Mutating a minibinder against a Mesonia oxidoreductase

This site on the NAD(P)H-dependent oxidoreductase from Mesonia poses a mixed chemical problem. A helix displays nonpolar side chains among acidic ones, and a neighbouring strand offers backbone groups for hydrogen bonding. A binder must cover the greasy surface without paying too much to strip water from the polar groups around it.

The target sequence is: MRILGISGSTQEEGTNHKLLRAIGIAVENPTTFTIENQINNIPLFSLKRLENPQKQIQQLKENIDQAQLVIICTPEYLHNIPAALKNILEWCTASGEFYQKKVLPITFTPKEPRGEMAMRSFLQSLKALKCNIKTHLNLYHQDVLLNDKSLQLKPETKEMILASIDLYQ

The starting minibinder, 81 residues long, is: MSEEDRNRPKTDPNSPIGREASAAFIDFLIRQRAAKKAGKGGLDLDELEALAAEFESRGLEGSQPSRVLLAYLEKARRESR

In silico complex, binder last:
């Protein structure tokens, strides 16, 4: 299975990126895992920009289109998903890369209940795009071993993530 | 467990309910792997329905582990037609 990981965080090398890397280490052959690193560089969606799409937008769309599963890890900003992540969804509305796309949405935040409002809104947007969603996960810093350099999945968290991925096979 | 503890959000993995749900889910995964190793493809529909009922009888429904278990049950229902 070809998996694409997307971090909704606006911080490069932030905790949501570290979580995606840990998930990528946890998946085993023949599953492949690639991470989209550049969502902060995607210009804001506009109808004017649709006429002359930039290369990074086309590359993002191709990466999403080729994925069999998209895992999206996001923090919660202002009770919602980050603007950069919402922008990705808007870019893919007319071209339909998320139509029937298998998506595993994950919130990753410091502490319960932070992320629940973002997940609610996120699921509404994903359902409007007609994504194929089998489950979603609310994860917190206590579910992992996190320090300044690395993130390690606790055994129970790893098993929950792998079980959730297995639902899409 | 007090009644107040039982009313805490089931999505909180560090609540008493959340910790109990996580432990029960690990037991499910052990059984699921054993069934796959035995060539069954996983627990069958009757086994999954019994496990979902067990989660409910223990007050674990609505938790994150219960949500993932119910997704397995839905998949099994679809495949059994």
């Amino acid at each position: 299975m070809r998996i694409l990981g997307i971090s909704g965080s606006t911080q490069e090398e932030g905790t949501n990126h570290k979580l995606l890397r840990a998930i990528g280490i946890a998946v085993e052959n023949p599953t492949t895992f690639t991470i989209e690193n550049q969502i902060n560089n995607i210009p804001l969606f506009s109808l004017k920009r649709l006429e002359n799409p930039q290369k990074q937008i086309q590359q993002l769309k191709e990466n999403i289109d080729q994925a069999q599963l998209v895992i999206i890890c996001t923090p919660e900003y202002l009770h919602n998903i980050p603007a950069a992540l919402k922008n990705i969804l808007e870019w893919c509305t007319a071209s339909g890369e998320f139509y029937q796309k298998k998506v595993l949405p994950i919130t990753f935040t410091p502490k319960e209940p932070r992320g629940e409002m973002a997940m609610r809104s996120f699921l509404q947007s994903l359902k409007a795009l007609k994504c194929n969603i089998k489950t979603h996960l609310n994860l917190y810093h206590q579910d992992v071993l996190l320090n300044d350099k690395s993130l390690q999945l606790k055994p129970e968290t790893k098993e929950m993530i792998l079980a959730s991925i297995d639902l899409y096979q | 467990m007090s009644e107040e503890d039982r009313n805490r959000p089931k999505t909180d993995p560090n609540s008493p309910i959340g910790r109990e749900a996580s432990a029960a889910f690990i037991d499910f995964l052990i059984r699921q792997r054993a069934a796959k190793k035995a060539g069954k493809g996983g627990l069958d529909l009757d086994e999954l329905e019994a496990l979902a009922a067990e989660f409910e009888s223990r007050g674990l429904e609505g938790s994150q582990p219960s949500r993932v278990l119910l997704a397995y049950l839905e998949k099994a229902r679809r495949e059994s037609r």

All structures and binding outcomes here are predictions, with no experimental measurements behind them. Each mutant is made from, and compared with, the best design so far, which I call the incumbent.

We begin with F25L, in the binder's second helix, where phenylalanine rests against target M160 and A163. The predicted effect on affinity is beneficial, and this mutant becomes the incumbent. Leucine only grazes M160, but binder I30 now meets target E159 and binder K37 pairs with target E28, while a binder loop lets go of target Y140 and Q142. The smaller side chain may let the helix settle differently.

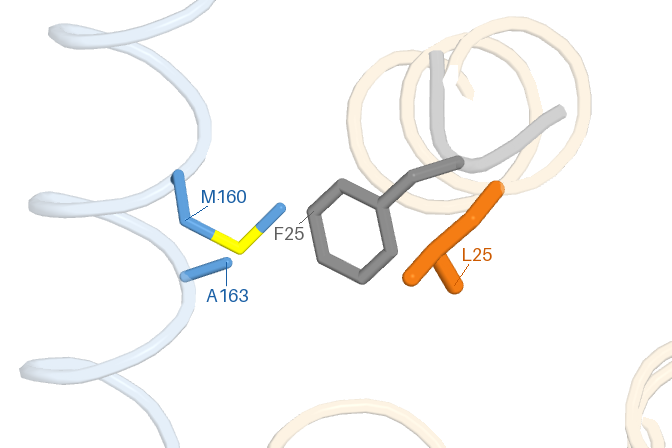
F25L beside target M160 and A163, with the old side chain in gray, the new one in orange and target residues in blue. Dashes in these pictures mark polar contacts in a single prediction; the description keeps to bonds found in a majority of the models.

E54L replaces a glutamate in the binder's third helix that has no lasting contact with the target. By the model's reckoning, this mutant is a stronger binder, so the incumbent is now F25L+E54L. The leucine makes no steady contact either, although binder R8 gains a salt bridge to target E116. The effect is presumably indirect.

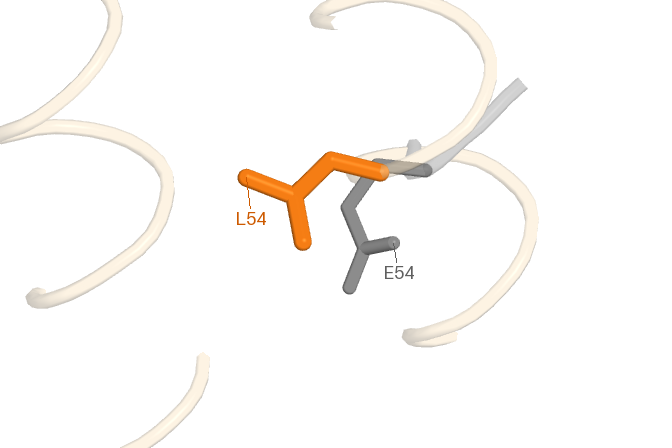
E54L, with no target residue near enough to draw.

A21T changes a second-helix alanine that does not engage the target. Predicted binding holds, and the incumbent stays. Threonine also finds no partner, which probably explains the indifference.

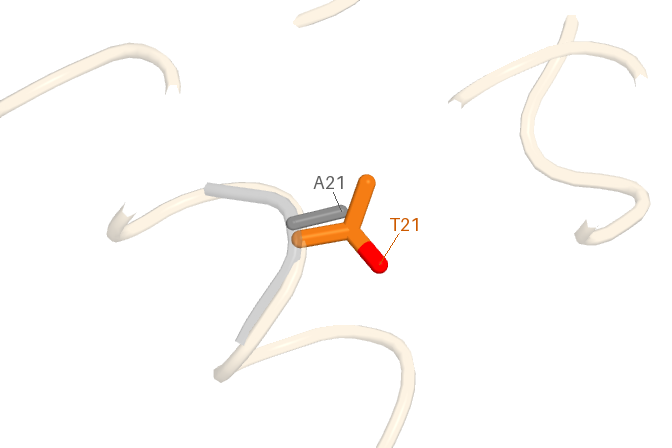
A21T, with no target residue within drawing range.

D27A removes a carboxylate from the same helix, again at a position without a stable target contact. It likely makes the binder neither tighter nor looser, and is not kept. Alanine is equally uninvolved, so this charge seems dispensable.

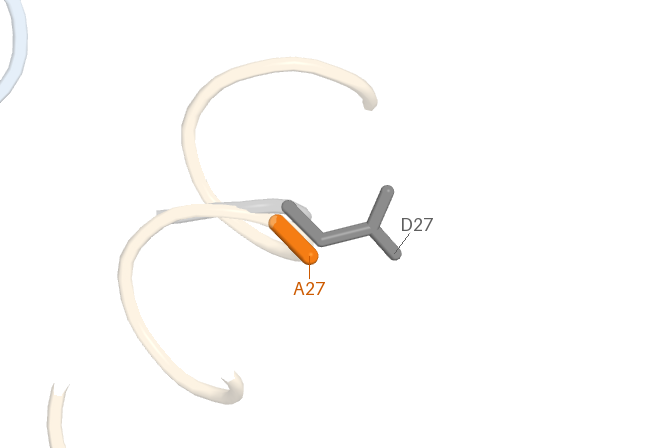
D27A, with no target residue close enough to show.

In the binder's fourth helix, K75Y replaces a lysine that hydrogen-bonds to the backbone of target Q169. If you make this mutation, computed binding goes down. Tyrosine finds no steady partner, and binder K36 loses its own hydrogen bond to Q169. A flexible amine apparently secures the end of the target chain in a way the ring cannot.

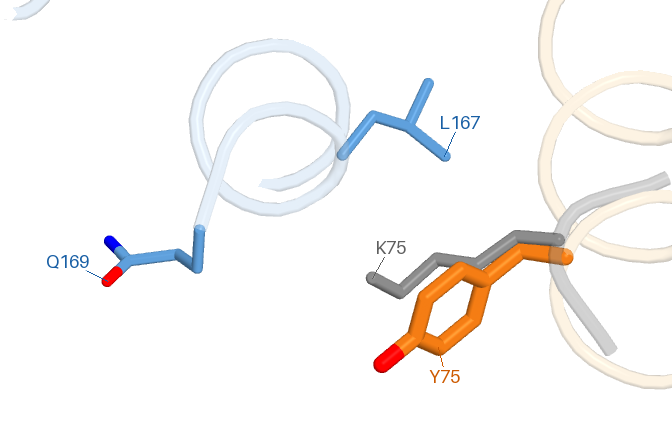
K75Y with target L167 and Q169.

L29Q alters a second-helix leucine that lies against target A163. The expected effect on affinity is strongly detrimental. Glutamine still touches A163, and binder I26 even picks up target E156. The likely cost is burying an amide against a methyl group, which offers no hydrogen bonds to replace those with water.

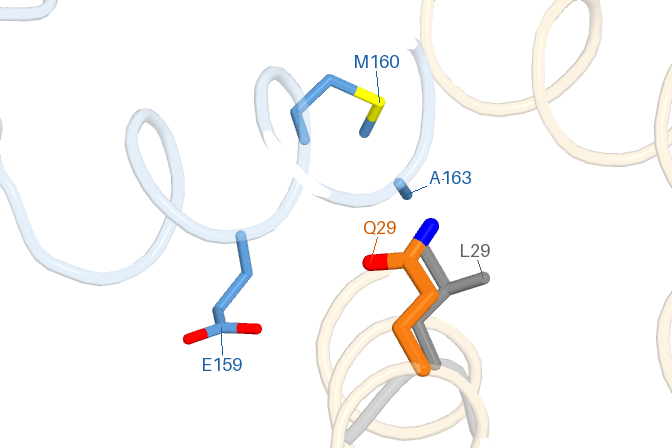
L29Q with target E159, M160 and A163.

A71I enlarges a fourth-helix alanine that sits on target L167. The model rates this mutant a much weaker binder than the incumbent. Isoleucine retains the contact, but binder K75 loses the backbone of target Q169, and binder R78 leaves the vicinity of target K134. I suspect the branched side chain levers this end of the helix away.

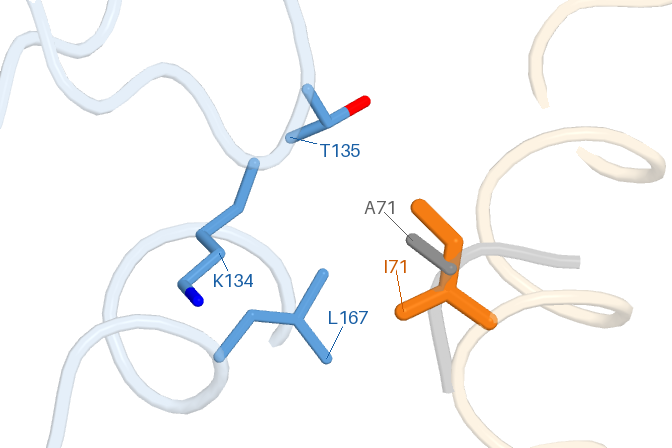
A71I with target K134, T135 and L167.

Q64N shortens a fourth-helix glutamine that lies along target L137 and N138 and hydrogen-bonds to the N138 backbone. Binding is predicted to hold, leaving the incumbent in place. Asparagine preserves those interactions, so the shorter amide seems to reach well enough. The links from binder R8 to target E116 and from binder K75 to target Q169 disappear without evident cost.

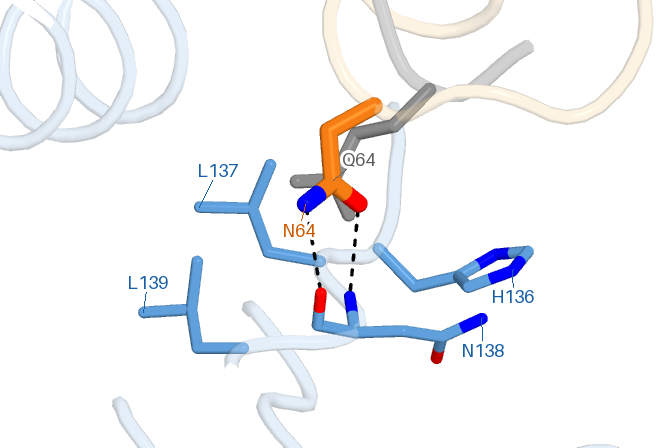
Q64N with target H136, L137, N138 and L139.

One turn along, V68I adds a carbon to a valine that touches target M160. This likely leaves the binder about as tight as before, and is not carried forward. Isoleucine reaches target T135 and L137 as well, while binder E3 meets target R120 and binder I26 meets M160. There appears to be room here, but little reward for filling it.

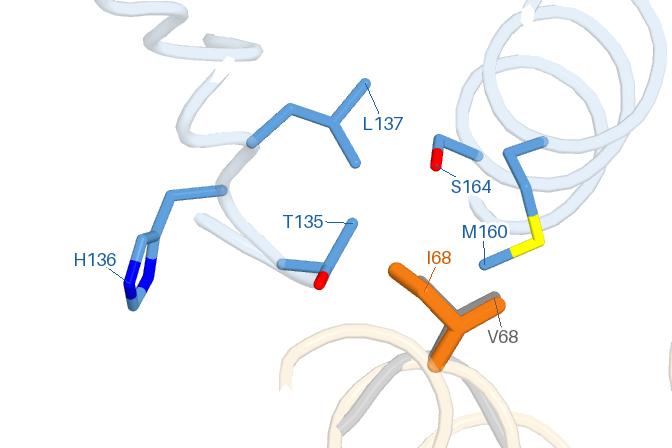
V68I with target T135, H136, L137, M160 and S164.

R33L replaces the second-helix arginine that forms a salt bridge with target E159. Make this change, and modelled binding falls sharply. Leucine lies against target L162, A163 and D166, and binder K36 and Y72 both engage D166, while binder R8 loses target E116. The new interactions apparently cannot make up for removing a positive charge from this acidic patch.

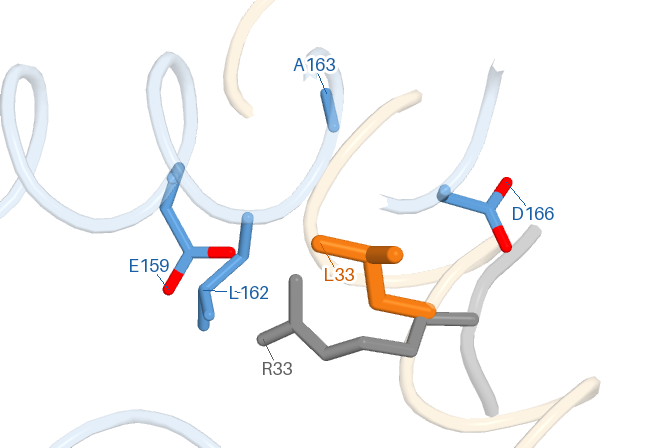
R33L with target E159, L162, A163 and D166.

I30V trims a second-helix isoleucine that leans on target E159. No effect on affinity is expected, and the incumbent stands. Valine makes the same contact, suggesting that the extra carbon contributes little.

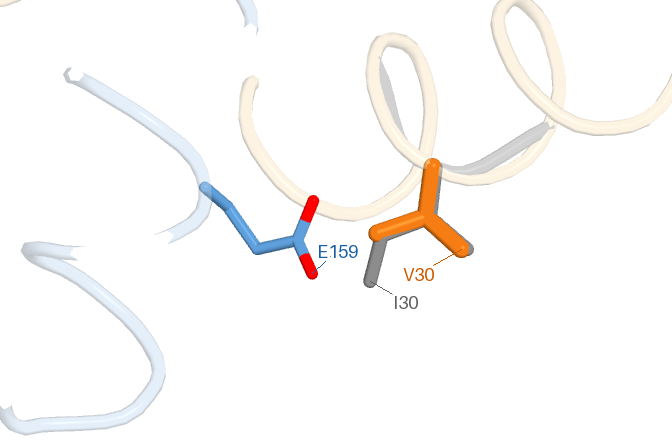
I30V beside target E159.

Y72D replaces a fourth-helix tyrosine that covers target A163 and L167 and hydrogen-bonds to the A163 backbone. By the model's estimate, this mutant is a far weaker binder. It cannot be placed reliably on the target, so its contacts are unknown. Plausibly, losing the ring uncovers nonpolar surface while the new carboxylate repels target D166.

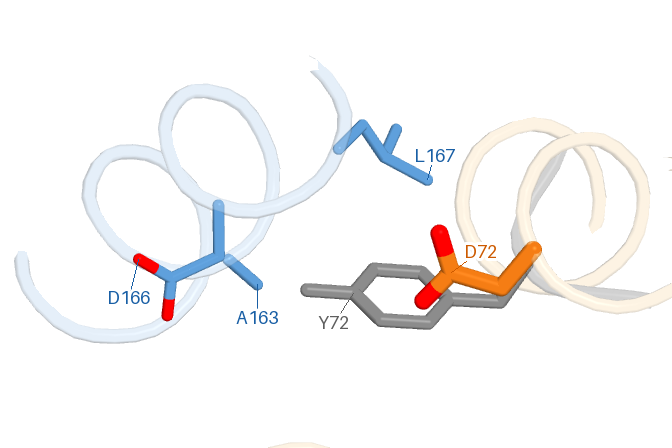
Y72D, with the mutant laid onto the earlier design's pose beside target A163, D166 and L167.

I26L moves the branch point of a second-helix side chain that contacts target E159. Computed binding is essentially unchanged, so isoleucine stays. Leucine touches both E156 and E159 on the target, and either aliphatic shape seems to serve.

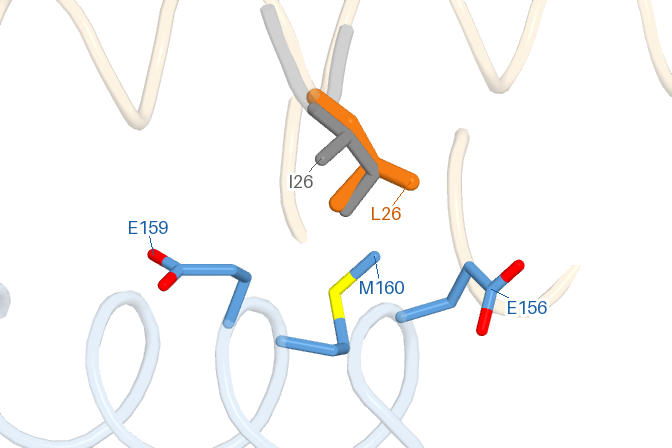
I26L with target E156, E159 and M160.

E4W puts a large ring in the binder's first helix, where glutamate only brushes target R120. The mutant is likely no tighter or looser than the incumbent, and is set aside. Tryptophan makes no persistent contact, so its surface probably goes unused.

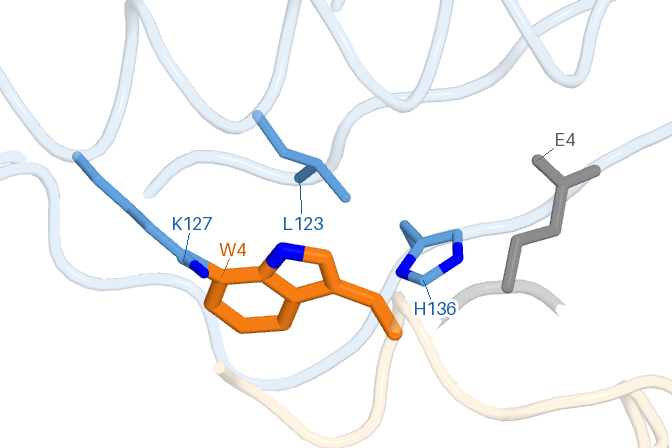
E4W, with the old binder laid onto the new pose near target L123, K127 and H136.

Q64M revisits the glutamine that contacts target L137 and bonds to the backbone of target N138. If you make this mutation, predicted binding stays put, as does the incumbent. Methionine gives up the hydrogen bond and nestles against target L137, L139 and M160. Binder L25 and I26 gain packing, while binder R8, K36 and A71 lose contacts. It looks like an even trade at a position that accepts either polar or nonpolar chemistry.

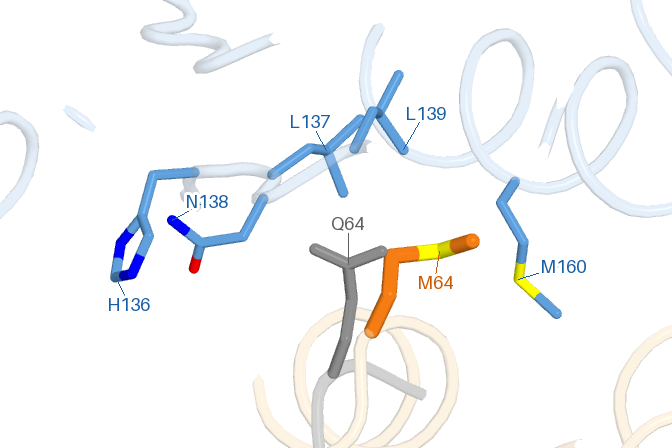
Q64M with target H136, L137, N138, L139 and M160.

R33H exchanges the arginine paired with target E159 for a shorter, mostly neutral residue. The predicted effect on affinity is detrimental. Histidine has no stable target contact, although binder K36 and Y72 again engage target D166. Together with R33L, this suggests that the position needs arginine's charge and reach.

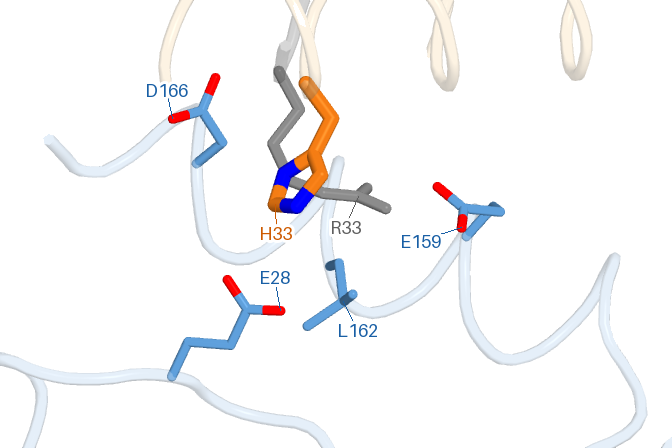
R33H with target E28, E159, L162 and D166.

L25K puts a charge where the incumbent's leucine skims target M160. The model reckons this mutant a much weaker binder. Lysine forms a salt bridge with target E156, but binder I26 shifts from target E159 to E156, binder L29 leaves target A163 for E159 and M160, and binder R8 loses its salt bridge. The new ion pair may drag the helix out of its better seating.

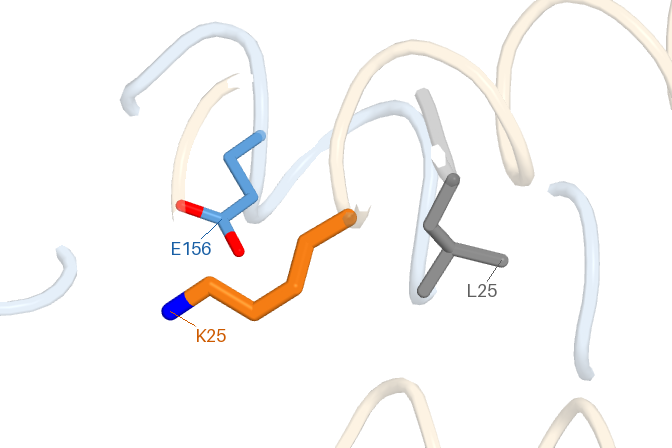
L25K, with the old binder laid onto the new pose beside target E156.

The best design overall is F25L+E54L, which has a confidently modelled interface and is predicted to bind far better than the start.

Its sequence is: MSEEDRNRPKTDPNSPIGREASAALIDFLIRQRAAKKAGKGGLDLDELEALAALFESRGLEGSQPSRVLLAYLEKARRESR

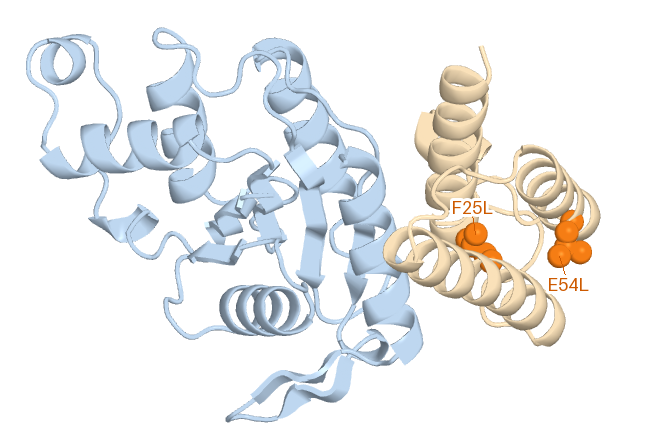
The whole final complex, with the target in pale blue, the binder in pale orange and the F25L+E54L side chains as orange spheres.

The predictions favor a binder whose second and fourth helices cover target M160, A163 and L167 with well-fitted, largely nonpolar side chains. On the binder, that means leucine at 29, a small alanine at 71, tyrosine at 72, and leucine rather than phenylalanine or lysine at 25. Around this core, they favor binder R33 paired with target E159 and binder K75 reaching the end of the target chain. Leucine at binder position 54 also helps, for reasons the contacts leave unclear.

Binder positions 26, 30 and 68 tolerate the similar aliphatic residues tried, and 64 can meet the target strand with an amide or methionine. The changes to avoid, by these predictions, are polar or charged groups in the nonpolar core, bulk at 71, and loss of the long basic side chains at 33 and 75, even when the replacement brings new contacts.